The site on Protein C10, from Chironomini, sets a mixed chemical problem. Aromatic and aliphatic side chains lie exposed on its helices and a proline-containing loop, with charged groups close by. A binder has to cover the greasy surface without burying a charge that has no partner.

Target sequence: MSHSINLETTRSILIDILKAITLPENSKRINDAKSASGKETIKFFQNVFPIVMEIQMQVVTKYGFAGREGLVLYEQLVREFENTDQEIARLREQIRQNYLPPMSSGSSPDILI

Starting binder, a 63-residue minibinder: MAEFKLTKKDRRFLQLLVKGYKKYKDSGVEEVVVEVDGEVERFPIANLEALADDIEDFLERNQ

Structure prediction before any mutation:
Amino acid sequence: MSHSINLETTRSILIDILKAITLPENSKRINDAKSASGKETIKFFQNVFPIVMEIQMQVVTKYGFAGREGLVLYEQLVREFENTDQEIARLREQIRQNYLPPMSSGSSPDILI
Amino acid sequence: MAEFKLTKKDRRFLQLLVKGYKKYKDSGVEEVVVEVDGEVERFPIANLEALADDIEDFLERNQ
């Protein structure tokens, strides 16, 4: 059940995911999908989430978490740290903001790097 | 004012998607297919495996 991944590696993975999301080609794909979704919540989940999932999978594969199964395992491990580390929780929420519909607006300028 | 509203129909779709995922995730099907008011939406099980918890949290936050 448990796989060894430490807090420092978990933080590095989360930061790498955020960096990947902000690369211009990825950011364009995400924004185009958001625009194509209009104000329809279901379309937002259908259009935007798969792009962010793909980016996350590419990043976590570099750390040994292959495919969709790897991403799910990674998320289980991150959740354990999220409960005890506020920085992990903050980083994870920043990632979620890229694929959950914005229900009350506000730009988020606190994405680093 | 930029805002999404979670309509009753969208809420029902998301609820059914999560319920369908939980019911069929071990069945070998590739998609959850749900229908509300004659309208059909499809979601890959693989996407729901990673997203179902986020959908439940989203529904809770946006009652």

All structures and outcomes here are model predictions, untested by experiment. Each design mutates the incumbent, the best binder so far, and replaces it only by improving on it.

## Design 1: D57E

Binder Asp57, in helix 2, has no steady target contact. Carrying D57E, the binder forms a predicted interaction that matches the incumbent's. The longer glutamate only grazes target Arg96, apparently too little to matter.

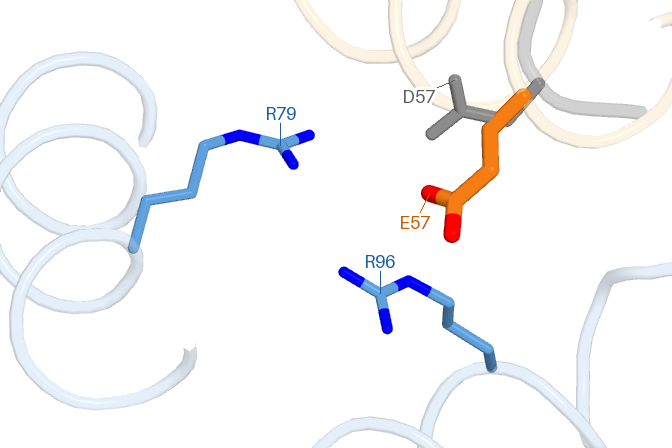
D57E near target Arg79 and Arg96, with the old side chain gray, the new one orange and target residues blue. The close-ups each come from a single predicted structure, whose polar contacts are dashed; the text counts only contacts that most of the models share.

## Design 2: F13L

Binder Phe13, in helix 1, rests against target Ile42. With F13L in place, the binder is predicted to match the incumbent. Leucine keeps the contact, so an aromatic ring seems unnecessary.

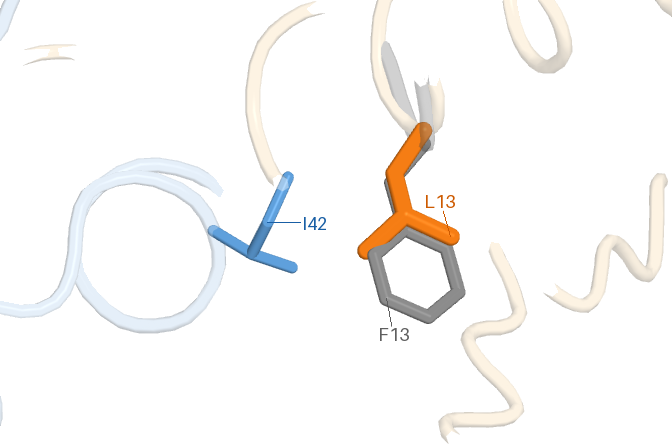
F13L beside target Ile42.

## Design 3: F58L

Binder Phe58, in helix 2, covers target Thr41, Phe45, Pro101 and Met103. Variant F58L is modelled as equivalent to the incumbent. Leucine keeps only Pro101 and Met103, and binder Arg61 loses its salt bridge to target Glu93. New backbone hydrogen bonds from binder Phe4 to target Pro102 and Ser104 may compensate.

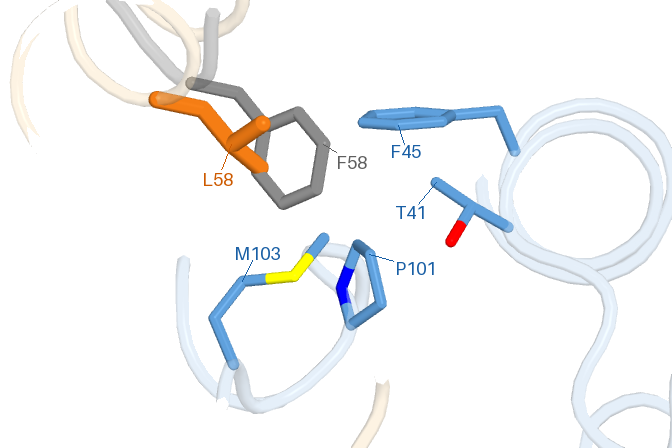
F58L with target Thr41, Phe45, Pro101 and Met103.

## Design 4: F4E+L14F+R61V

The binder's loop residue Phe4 lies against target Lys39, Glu40, Thr41, Phe44, Pro101 and Pro102. Leu14, in helix 1, meets target Ile42 and Phe45, while Arg61, in helix 2, pairs with target Glu93. Carrying F4E+L14F+R61V, the binder forms a weaker predicted interaction than the incumbent.

The binder shifts position. Glu4 finds no steady partner, Phe14 meets target Thr41, Phe45 and Leu100, and Val61 trades the salt bridge for target Met103. No single mutation can be blamed.

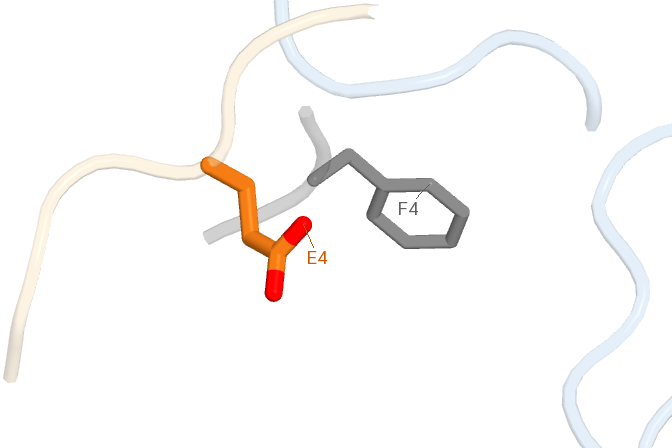
F4E, with the old binder laid onto the new pose and no target residue close enough to draw.

## Design 5: E3D+A50V+D57E

Binder loop residue Glu3 grazes target Lys39. Ala50, in helix 2, skims target Phe49, Met53, Leu71 and Glu75, and Asp57 has no steady partner. With E3D+A50V+D57E in place, the binder is predicted to outperform the incumbent, and all three are carried forward.

Asp3 hydrogen-bonds to target Ser104, Val50 settles against target Phe49, Met53, Arg68 and Leu71, and Glu57 forms a salt bridge with target Arg79. Valine plausibly fills space that alanine leaves open, but the credit cannot be divided. D57E alone was neutral.

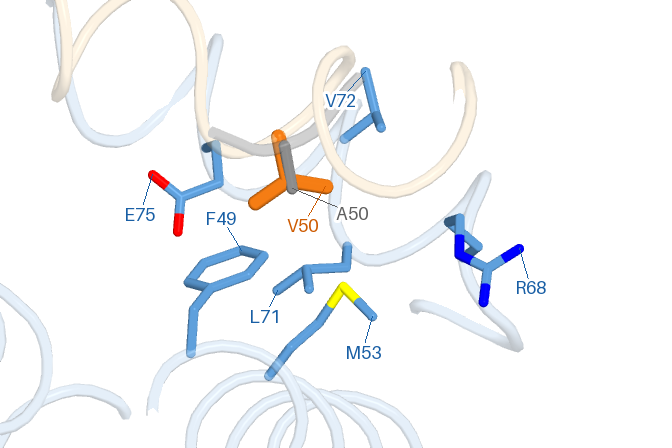
A50V among target Phe49, Met53, Arg68, Leu71, Val72 and Glu75.

## Design 6: N62L

Binder Asn62, in the closing loop, leans on target Met103. Variant N62L is modelled as a compromised binder. Leucine keeps that contact and binder Leu6 gains target Thr41, so the contacts do not explain the decline.

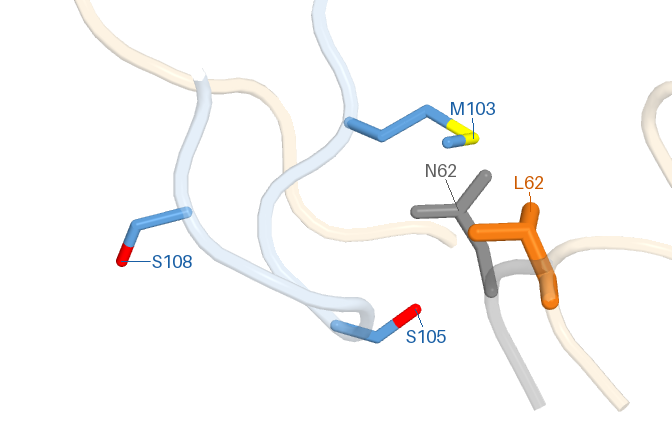
N62L near target Met103, Ser105 and Ser108.

## Design 7: F4Y+L14V+R42E

Binder Phe4 touches target Lys39, Phe44 and Pro101 through Met103. Leu14 meets target Ile42 and Phe45, and Arg42, in strand 2, brushes target Gln46. Carrying F4Y+L14V+R42E, the binder forms a weaker predicted interaction than the incumbent.

Tyr4 hydrogen-bonds to target Thr41 but loses Phe44, Val14 loses target Ile42, and Glu42 makes a backbone hydrogen bond with target Gln46. Lost nonpolar packing may outweigh these bonds and other new contacts, though no mutation is isolated.

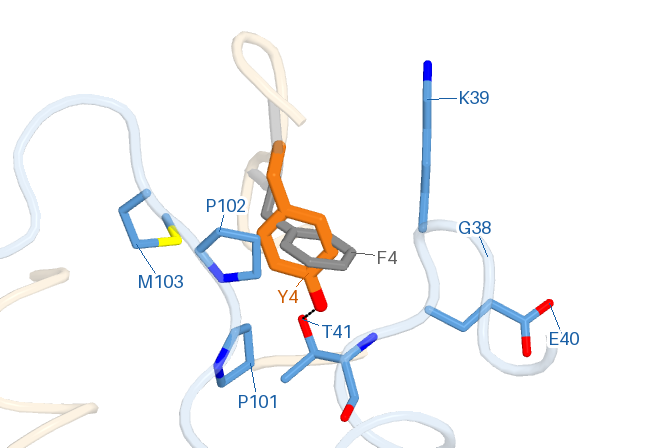
F4Y with target Gly38 through Thr41 and Pro101 through Met103.

## Design 8: F58A

Binder Phe58 now covers target Phe45, Pro101 and Met103. With F58A in place, the binder is predicted to fall far below the incumbent. Alanine makes no steady contact, and binder Phe4 and Asn62 also lose partners. Since leucine was tolerated, the position probably needs hydrophobic bulk more than a ring.

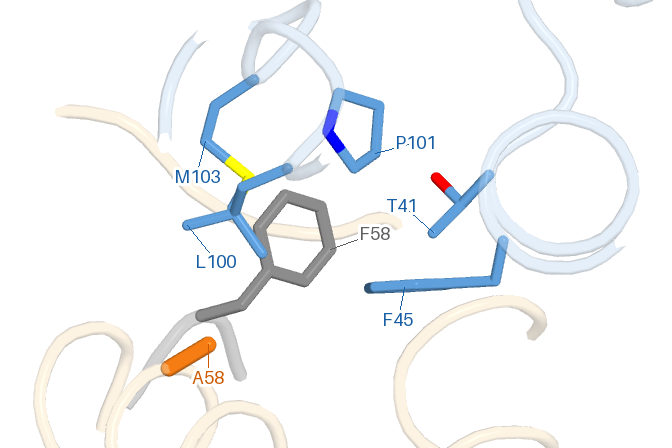
F58A with target Thr41, Phe45, Leu100, Pro101 and Met103.

## Design 9: N47L

Binder Asn47, in helix 2, touches target Phe49. Variant N47L is modelled as equivalent to the incumbent. Leucine adds target Pro50 and Met53, yet the wider contact brings no evident benefit.

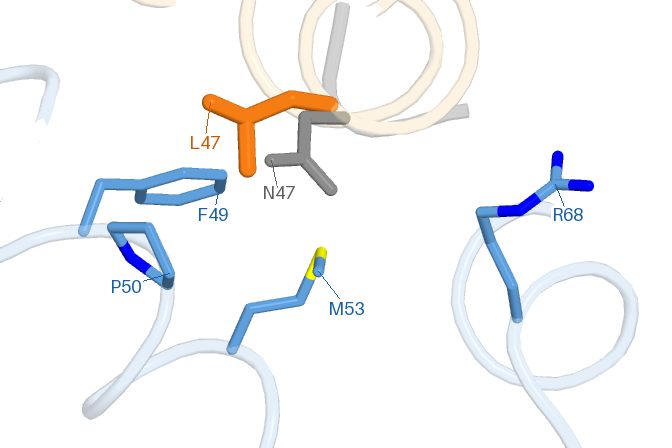
N47L with target Phe49, Pro50, Met53 and Arg68.

## Design 10: K5E

Binder loop residue Lys5 lightly brushes target Thr41 and Met103. Carrying K5E, the binder forms a predicted interaction that matches the incumbent's. Glutamate is just as peripheral, which probably makes the charge reversal harmless.

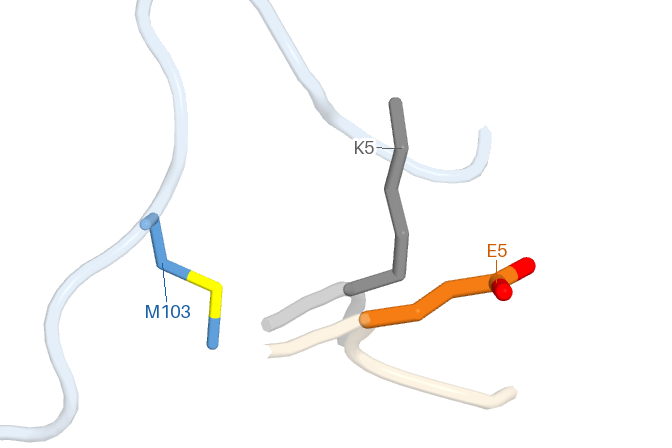
K5E near target Met103.

## Design 11: F4M

Binder Phe4 sits against target Lys39, Phe44 and Pro101 through Met103. With F4M in place, the binder is predicted to match the incumbent. Methionine loses Phe44, keeps the rest and adds a backbone hydrogen bond with Pro102. A flexible nonpolar chain seems an adequate substitute.

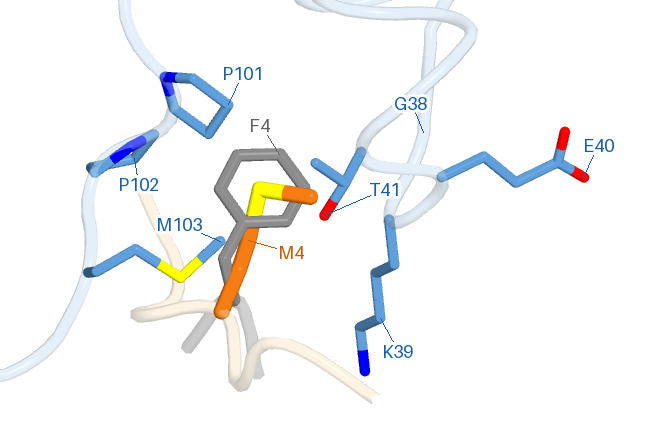
F4M with target Gly38 through Thr41 and Pro101 through Met103.

## Design 12: L17W

Binder Leu17, in helix 1, has no steady target contact. Variant L17W is modelled as a greatly improved binder and becomes the incumbent. Tryptophan reaches target Ile42 and Gln46, and binder Asn47 gains target Met53. The broad indole ring likely spans a gap that leucine leaves open.

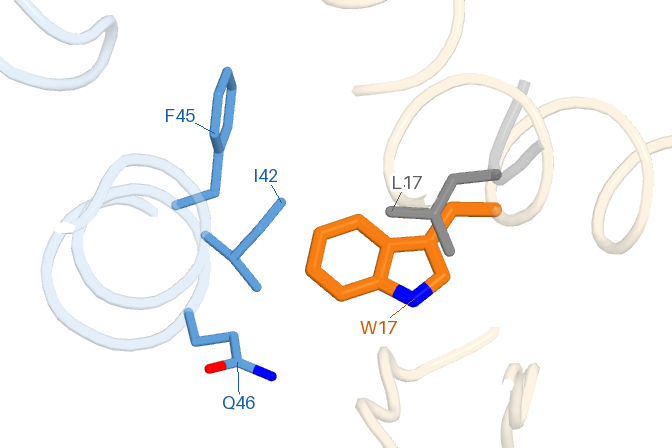
L17W with target Ile42, Phe45 and Gln46.

## Design 13: K5E+D10A+V50D

Binder Lys5 skims target Thr41 and Met103, Asp10 in helix 1 touches target Thr41, and Val50 nestles against target Phe49, Met53 and Leu71. Carrying K5E+D10A+V50D, the binder forms a far weaker predicted interaction than the incumbent.

Glu5 stays peripheral and Ala10 contacts target Ile42 instead. Asp50 pairs with target Arg68 but loses Met53 and Leu71. Stripping water from a carboxylate in a greasy site is costly, so V50D is a reasonable suspect. K5E was neutral earlier, but D10A could contribute.

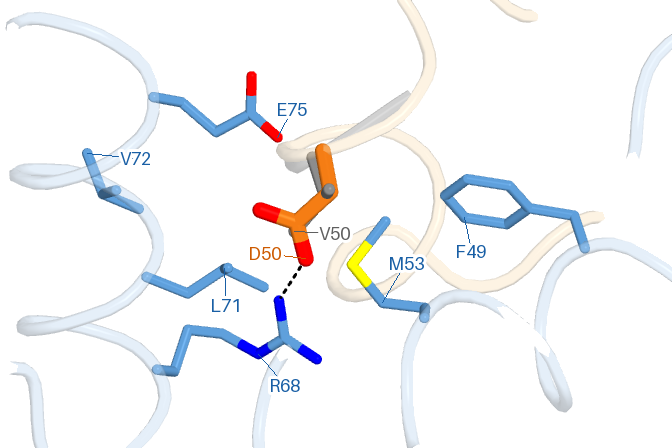
V50D among target Phe49, Met53, Arg68, Leu71, Val72 and Glu75.

## Design 14: I55N

Binder Ile55, in helix 2, presses against target Phe45. With I55N in place, the binder is predicted to underperform the incumbent by a wide margin. Asparagine hardly reaches the ring, and its polar amide probably suits this nonpolar spot poorly.

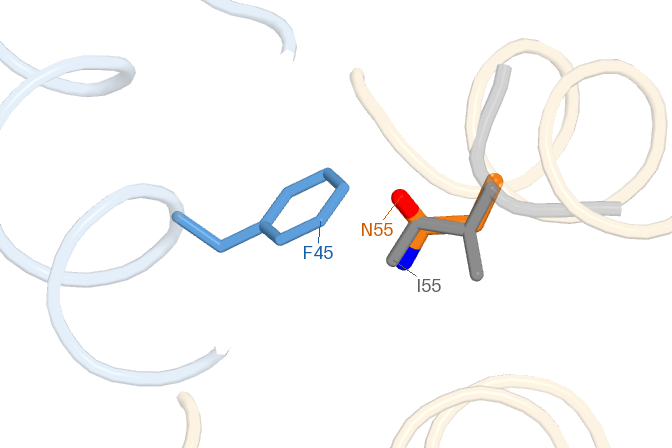
I55N beside target Phe45.

## Design 15: W17I

Binder Trp17 lies against target Ile42 and Gln46. Variant W17I is modelled as a compromised binder. Isoleucine, like the original leucine, makes no steady contact, suggesting that hydrophobicity without reach is insufficient here.

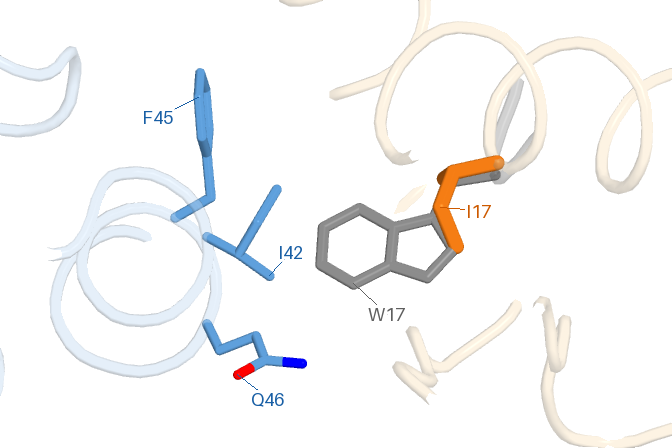
W17I with target Ile42, Phe45 and Gln46.

## Design 16: L14Y

Binder Leu14 fits against target Ile42 and Phe45. Carrying L14Y, the binder forms a far weaker predicted interaction than the incumbent. Tyrosine keeps both partners, but contacts elsewhere go, including binder Asp53's salt bridge with target Arg79. Its bulk or hydroxyl may disturb a close fit. The designs with phenylalanine or valine here also declined, though alongside other mutations.

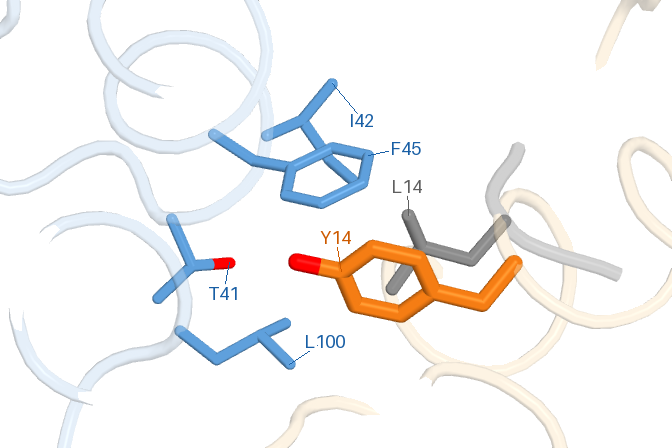
L14Y with target Thr41, Ile42, Phe45 and Leu100.

## Design 17: N47Q

Binder Asn47 now touches target Phe49 and Met53 and hydrogen-bonds to target Arg68. With N47Q in place, the binder is predicted to outperform the incumbent, and replaces it.

Glutamine gives up that bond and adds target Pro50. Binder Asp54 gains a salt bridge with target Arg92, while binder Leu51 loses target Phe45. Leucine at 47 reached the same residues without benefit in an earlier incumbent, so packing alone is an incomplete explanation. Length combined with a polar tip may matter.

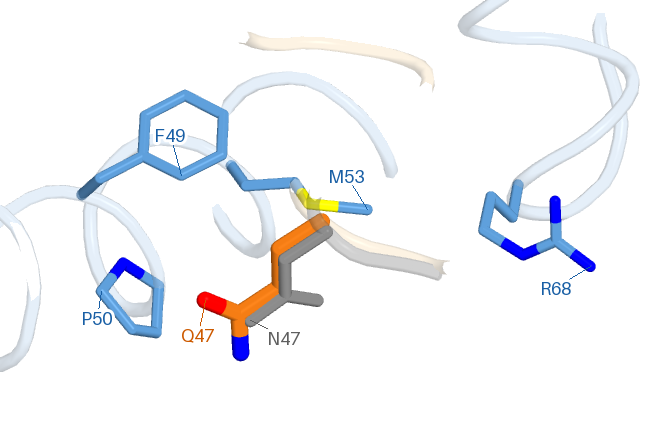
N47Q with target Phe49, Pro50, Met53 and Arg68.

## Design 18: D3N+F4E+F13I

Binder Asp3 hydrogen-bonds to target Ser104, Phe4 spreads over target Lys39 through Thr41, Phe44 and Pro101 through Met103, and Phe13 touches target Ile42. Variant D3N+F4E+F13I is modelled as equivalent to the incumbent, which stays.

Asn3 and Glu4 make only glancing contacts, while Ile13 keeps its partner and binder Leu51 regains target Phe45. The contacts do not explain why losing so much costs so little, but Phe4 appears dispensable in this setting.

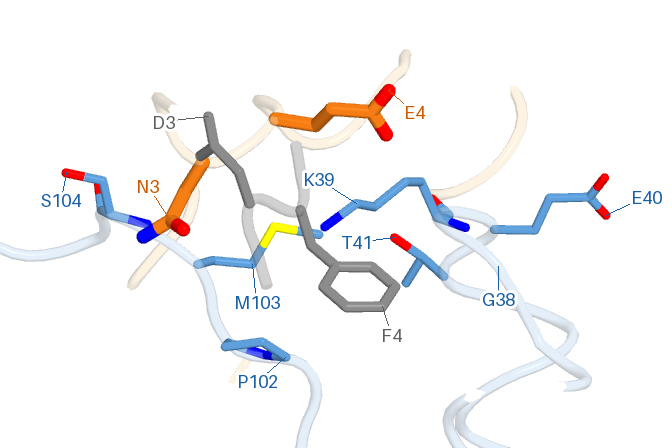
F4E and D3N with target Gly38 through Thr41 and Pro102 through Ser104.

## What the target wants

The best design comes from Design 17 and carries E3D+L17W+N47Q+A50V+D57E. It is predicted to bind far better than the start, with a confidently modelled interface.

Final sequence: MADFKLTKKDRRFLQLWVKGYKKYKDSGVEEVVVEVDGEVERFPIAQLEVLADDIEEFLERNQ

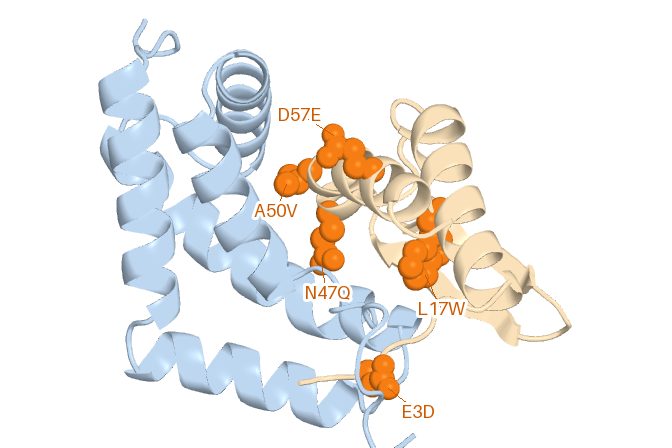
The final complex, with the target pale blue, the binder pale orange and side chains that differ from the start as orange spheres.

The predictions favor a well-fitted nonpolar centre around target Ile42 and Phe45. On the binder, that means leucine at 14, isoleucine at 55, phenylalanine or leucine at 58, and tryptophan at 17 reaching target Ile42 and Gln46. Over target Phe49 and Met53, they favor glutamine at 47 and, on evidence from combined mutations, valine at 50.

Around this centre, binder Asp53, Asp54 and Glu57 meet target Arg79, and Asp54 also meets target Arg92, although these salt bridges are not individually shown to help. Binder positions 3, 4, 5 and 13 appear more forgiving.

The predictions disfavor tyrosine at 14, shorter reach at 17, asparagine at 55, alanine at 58, leucine at 62 and probably a charge at 50. An added contact is no guarantee of better predicted binding, especially when it comes at the expense of nonpolar packing in the centre.